# Minibinder mutations against restriction endonuclease subunit R

A tyrosine, set in a helix among nonpolar neighbours, is the most distinctive residue of this site on a bacterial restriction endonuclease subunit R.

Target sequence: MNLADILKDSNYKLSQFTAAEIEQLEQSITLKATKSGEVPYIVCLVRQKAIKLTPEEAIRQLYLQALNKRLHYPLSRIEVEYGVNFGREVKRADIVVMDKDRPNTVYMLVELKKPKLKDGKDQLRSYCNATGAPNY

Starting binder: QEERGREQKIKFPLEGGDKTLYIELSIRDEEDDGERYIIITIRIYEEDDDDYLELEITFIFPDGSPSDSELKEDIKAALFLLNLALRFFRQ

The 91-residue binder began with its helix against that tyrosine, Tyr63, and its fourth strand paired with the target's backbone from Tyr107 to Lys113. All structures were predicted, and effects on binding were computed from them rather than measured.

Each round was compared with the template, the best design so far, which changed only where stated. Mutated residues are the binder's, and the partners they contact are the target's.

## Round 1

Bearing the Glu73 to Asp mutation, the binder was predicted to bind less strongly. This helix glutamate had rested against Tyr73 and Tyr107 of the target, and the variant found no reliable placement. Aspartate kept the charge but may have lacked the reach.

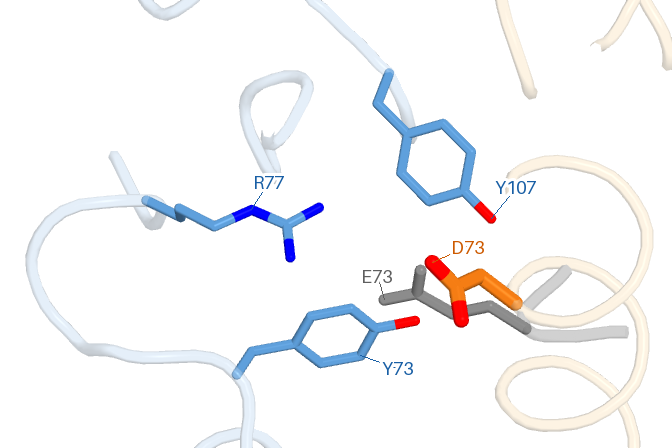
Glu73 to Asp near target Tyr73, Arg77 and Tyr107, with the old side chain gray, the new one orange and target residues blue. In every panel, a dashed line is a polar contact in that particular model; the discussion ignores those that don't recur across predictions.

## Round 2

In the variant with Asp32 to Tyr, Asp49 to Lys and Asp50 to Pro, the modelled hold was stronger. On the second strand, Tyr32 lay against Gly87, which aspartate had only grazed. In a previously unengaged loop, Pro50 met Leu117 and made a backbone hydrogen bond with Lys118, while Lys49 stayed free. The binder also shifted, and no mutation could be credited alone. This became the template.

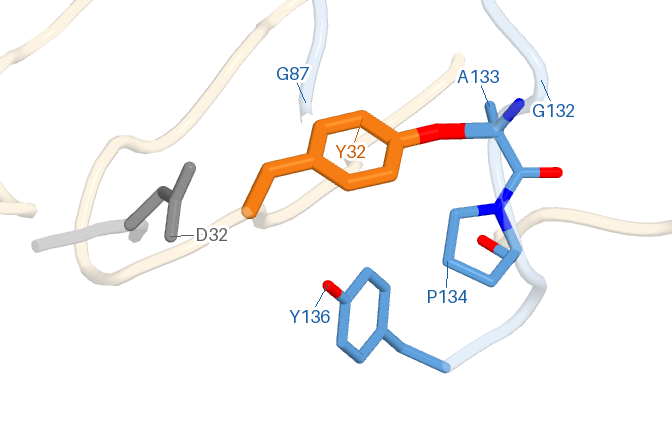
Asp32 to Tyr near target Gly87, Pro134 and Tyr136.

## Round 3

Arg28 to Phe, Tyr52 to Glu and Leu84 to Met were examined together. Predicted binding was essentially unaffected. Second-strand position 28 stayed unengaged, and fourth-strand Glu52 lost most of tyrosine's contact with Lys116 through Lys118. In the helix, Met84 kept Phe17 and Tyr63 and exchanged Gln16 for Ala66. Gains and losses may have balanced as the binder shifted.

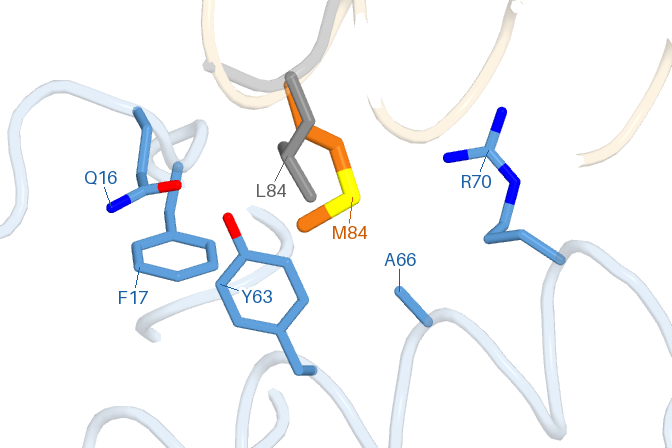
Leu84 to Met near target Phe17, Tyr63 and Ala66.

## Round 4

Introduced into the binder, Glu2 to Leu left the expected affinity about the same. Neither residue had a lasting partner in this terminal loop.

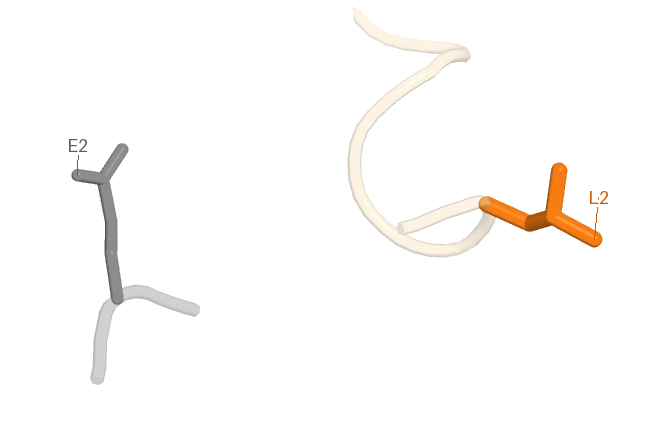
Glu2 to Leu, with the old binder laid onto the new pose and no target residue close enough to draw.

## Round 5

With Leu55 to Arg, Glu70 to Ile and Phe88 to Pro, the binder had a worse predicted grip. Fourth-strand Leu55 had brushed Val110 through Leu112. In the helix, Glu70 had sat near like-charged Asp99, and Phe88 against Tyr12, Lys13, Gln16 and Pro115. No dependable complex emerged; losing the ring to helix-breaking proline was one plausible cause.

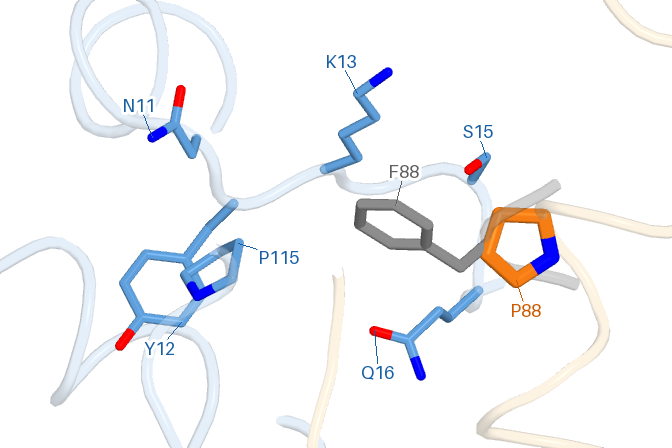
Phe88 to Pro near target Tyr12, Lys13, Gln16 and Pro115.

## Round 6

Bearing Leu84 to Arg, the binder was computed to bind less strongly. The helix leucine had nestled against Gln16, Phe17 and Tyr63, whereas the variant's position was uncertain. This largely aromatic patch probably suited leucine or methionine better than a charge.

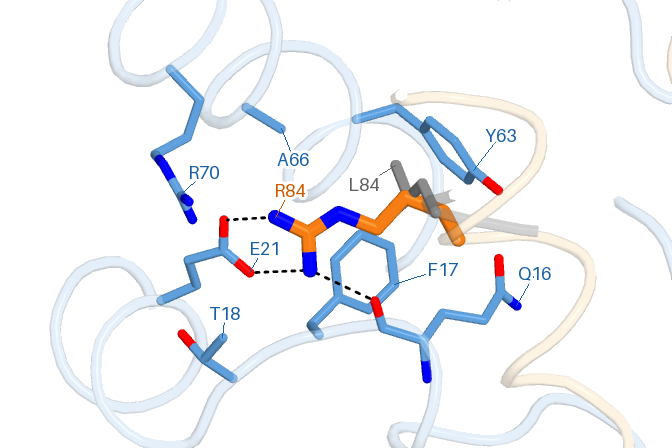
Leu84 to Arg near target Gln16, Phe17 and Tyr63.

## Round 7

In the variant with Glu31 to Met, Glu56 to Lys and Phe59 to Tyr, the predicted hold was far weaker. Second-strand Glu31 had been unengaged. On the fourth strand, Glu56 had paired with the Glu111 backbone and Phe59 had lain against Tyr107 and Met108. The variant had no trustworthy pose, perhaps because a new positive charge or hydroxyl disturbed that pairing.

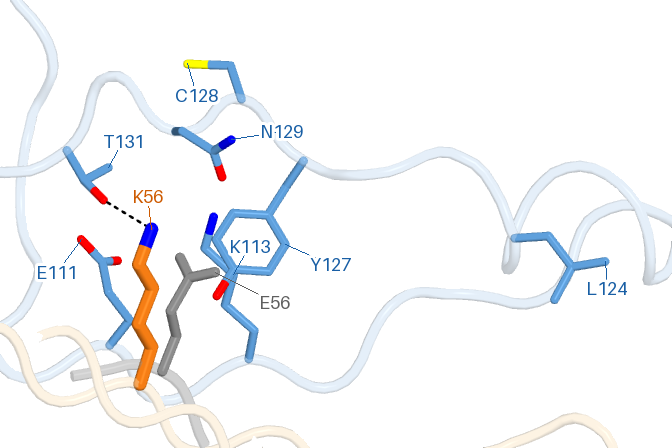
Glu56 to Lys near target Glu111 and Lys113.

## Round 8

Arg28 to Leu, Thr58 to Tyr and Glu73 to Ala were examined next. Modelled binding was greatly diminished. Arg28 had been free, and Glu73 by then only skimmed Tyr107, but fourth-strand Thr58 had met Leu109 through both packing and backbone pairing. The variant could not be placed reliably, and crowding by tyrosine was a possible reason.

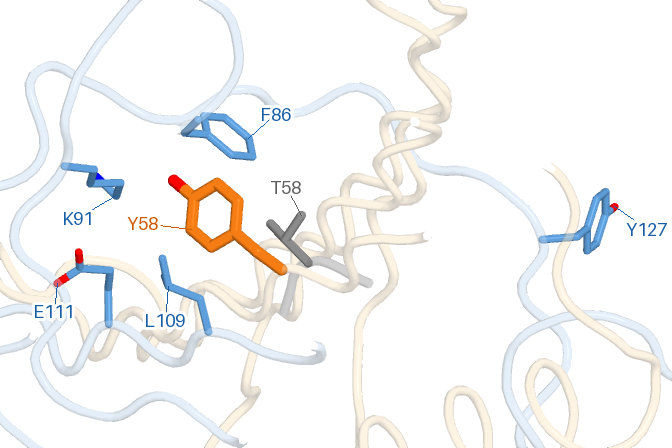
Thr58 to Tyr near target Phe86, Lys91 and Leu109.

## Round 9

Introduced alone, Asp51 to Met improved the predicted affinity. The loop aspartate had scarcely reached Lys116 and Leu117; methionine settled against both, along with Asn11 and Pro115. A longer, nonpolar side chain apparently covered this surface better. Binder Lys49 also gained a backbone hydrogen bond to Lys118. This became the template.

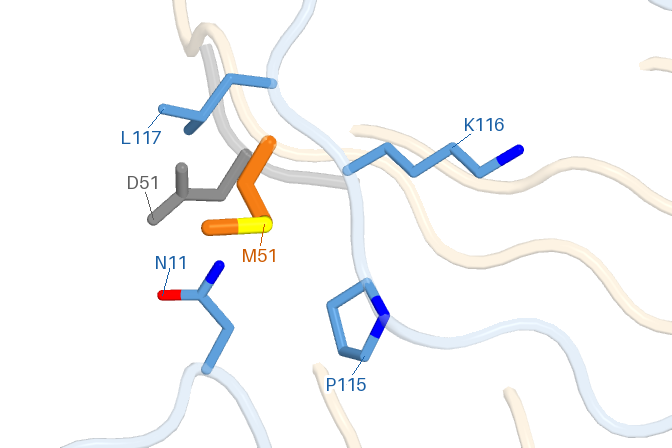
Asp51 to Met near target Asn11, Pro115, Lys116 and Leu117.

## Round 10

With Tyr37 to Val, Tyr45 to Lys and Leu84 to Phe, the computed grip was far worse. On the third strand, Tyr37 had touched Phe86 and hydrogen-bonded to the Asn85 backbone, while Tyr45 had leaned on Lys118. No convincing complex remained. Losing these rings, or forcing one into Leu84's place beside Phe17 and Tyr63, could have been responsible.

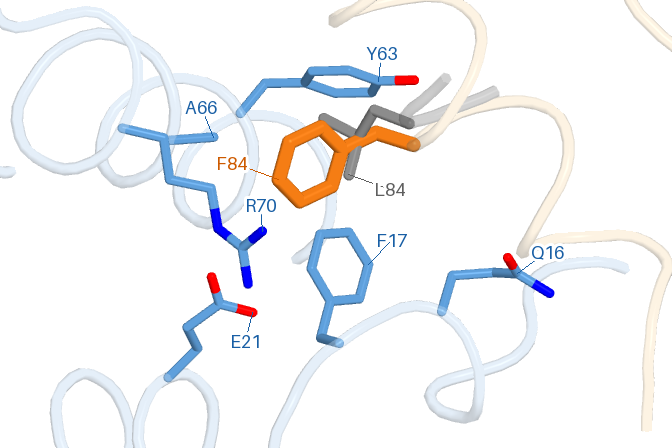
Leu84 to Phe near target Gln16, Phe17 and Tyr63.

## Round 11

Bearing Gln91 to Asn, the binder was predicted to bind with much the same strength. The terminal glutamine had no steady partner, and the shorter amide merely grazed Ser15.

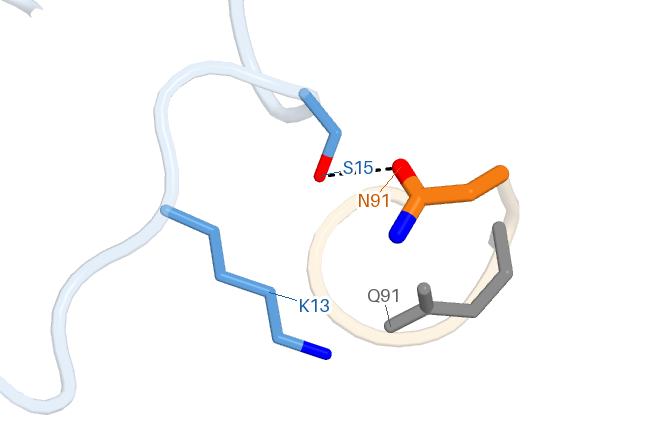
Gln91 to Asn near target Lys13 and Ser15.

## Round 12

In the variant with Tyr37 to Phe, Met51 to Tyr and Arg90 to Gln, the modelled hold was about unchanged. Phe37 kept Phe86 without the hydrogen bond to Asn85, suggesting that the hydroxyl was dispensable. Tyr51 retained only Leu117, and position 90, in the tail, still just brushed Ser15. The contacts did not clearly explain why these losses cost so little.

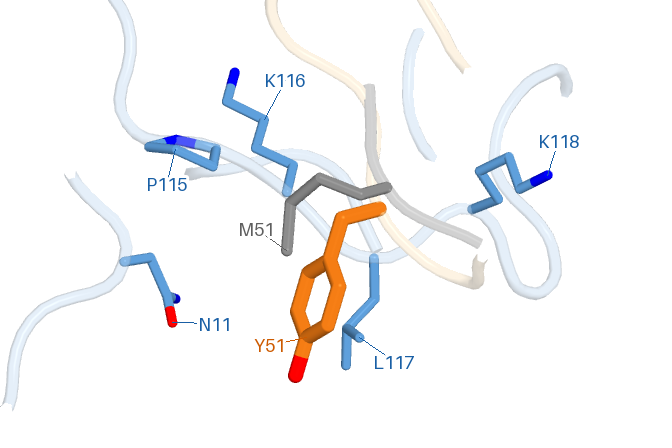
Met51 to Tyr near target Pro115, Lys116 and Leu117.

## Round 13

Tyr32 to Asn, Tyr45 to Phe and Tyr52 to Phe were examined as a set. Predicted binding was sharply diminished. These strand tyrosines had contacted Gly87, Lys118, and Lys116 through Lys118, respectively. The variant's placement was unreliable, so the lost ring could not be distinguished from the lost hydroxyls as the cause.

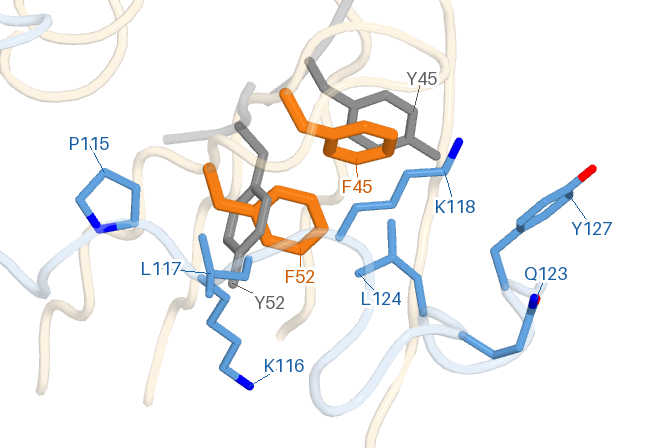
Tyr52 to Phe and Tyr45 to Phe near target Lys116, Leu117 and Lys118.

## Round 14

Introduced together, Met51 to Phe, Ala77 to Thr and Phe80 to Val greatly improved the expected affinity. Phe51 lay against Lys114 and Pro115, giving up methionine's other partners. In the helix, Thr77 kept Met108, added Leu71 and Tyr73, and hydrogen-bonded to the latter. Val80 retained Arg70 and Leu71 but released Ala66.

The binder shifted, its Pro50 moving to Pro115 and its Tyr52 to Asn11 and Tyr12. The smaller valine may have let the helix reseat while threonine filled space beside it, though no mutation was isolated. This became the template.

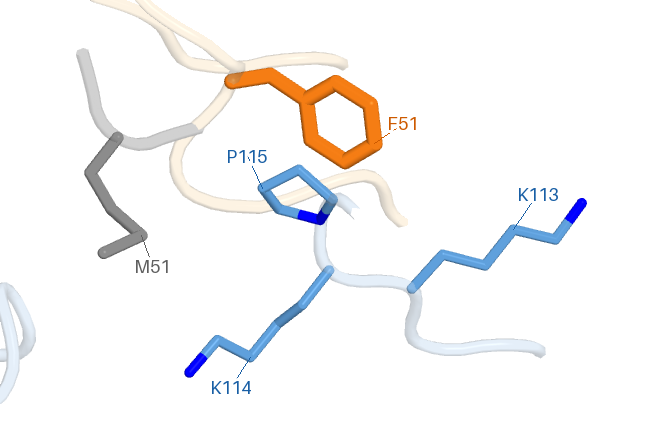
Met51 to Phe near target Lys113, Lys114 and Pro115, with the old binder laid onto the new pose.

## Round 15

With Phe51 to Tyr, Thr58 to Asp and Arg90 to Leu, the predicted grip was far worse. Tyr51 kept Pro115 but lost Lys114, and Leu90 gave up Gln16 and a backbone hydrogen bond to Ser15. Asp58 preserved threonine's contacts with Phe86 and Leu109 and added a salt bridge to Lys91. That gain may have been outweighed by the losses, or by placing charge against nonpolar partners.

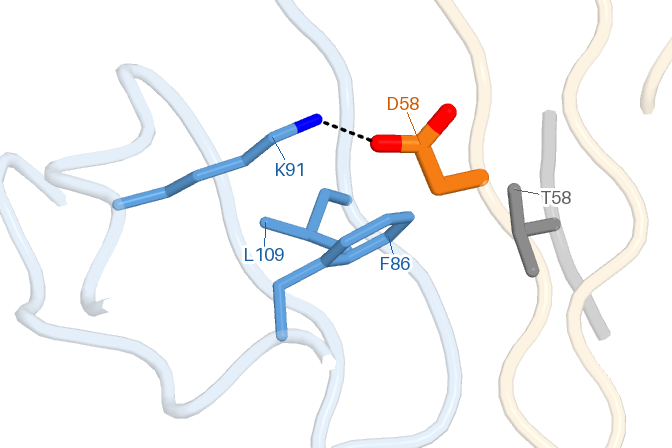
Thr58 to Asp near target Phe86, Lys91 and Leu109.

## Round 16

Bearing Phe88 to Tyr, the binder was computed to bind far less strongly. Phe88 had sat among Tyr12, Phe17, Ile59 and Leu62, with a backbone hydrogen bond to Lys13. Tyrosine only rested on Lys13, and binder Tyr52 lost Asn11 and Tyr12. The hydrophobic pocket apparently could not accommodate a hydroxyl.

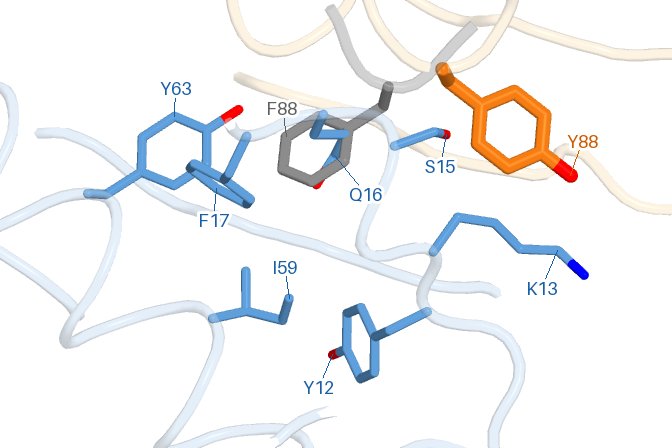
Phe88 to Tyr near target Tyr12, Lys13, Phe17 and Ile59.

## Round 17

In the variant with Tyr52 to His, Leu55 to His and Phe59 to Val, the modelled hold was far weaker. These fourth-strand residues had engaged Asn11 and Tyr12, Tyr63 and Leu112, and Tyr107 and Met108, respectively. No reliable pose emerged, plausibly because smaller or more polar side chains covered those surfaces poorly.

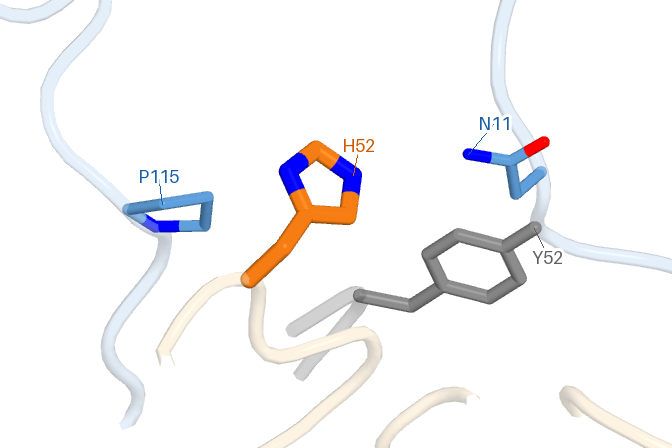
Tyr52 to His near target Asn11 and Pro115, with the variant laid onto the earlier design's pose.

## Round 18

Lys76 to Arg was examined alone. Predicted binding was largely unaffected. Both helix residues leaned on Leu71, presumably through their similar aliphatic stems.

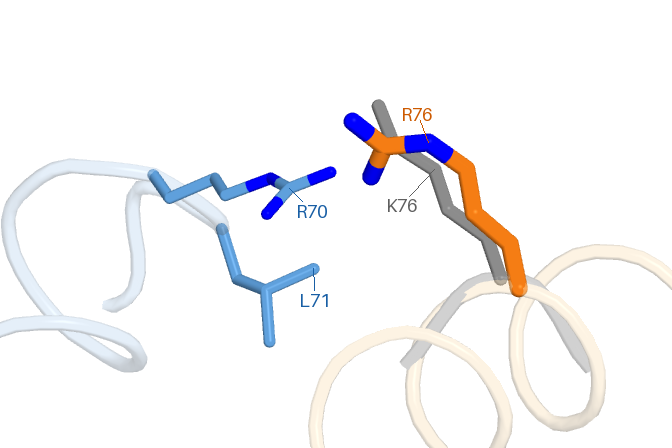
Lys76 to Arg near target Arg70 and Leu71.

## What the predictions favored

The best design came from round 14. It carried Tyr32, Lys49, Pro50, Phe51, Thr77 and Val80, and had a confidently modelled interface with far better predicted binding than the start.

Final binder: QEERGREQKIKFPLEGGDKTLYIELSIRDEEYDGERYIIITIRIYEEDKPFYLELEITFIFPDGSPSDSELKEDIKTALVLLNLALRFFRQ

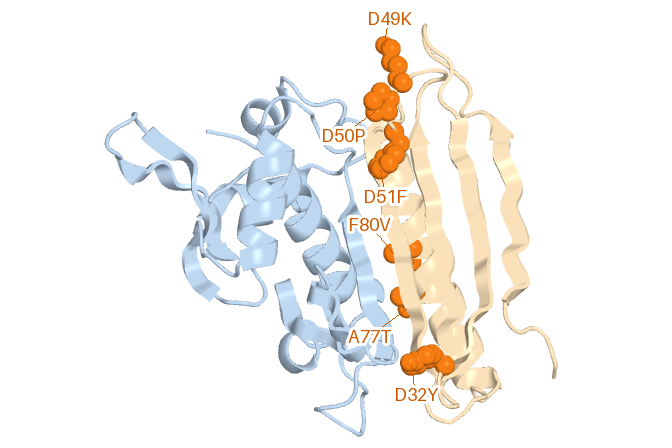
The final complex, with the target pale blue, the binder pale orange and side chains that differ from the start as orange spheres.

The predictions favored a binder strand, positions 54 to 60, paired with target Tyr107 through Lys113. It presented nonpolar Leu55, Ile57 and Phe59, a compact Thr58, and an acidic Glu56 toward target Lys91. Nearby, they favored a nonpolar residue at binder position 51 against target Pro115, with aromatic binder residues 32 and 37 at target Gly87 and Phe86.

On the binder's helix, the models preferred Phe88 in the hydrophobic pocket, leucine or methionine at 84 against target Phe17 and Tyr63, and, as part of a joint change, Thr77 and Val80 beside target Leu71. The clearest things to avoid were a hydroxyl on the ring at 88, arginine at 84 and aspartate at 73. Bulk or charge at 58 and polar residues at 55 were also suspect, though tested only in combination.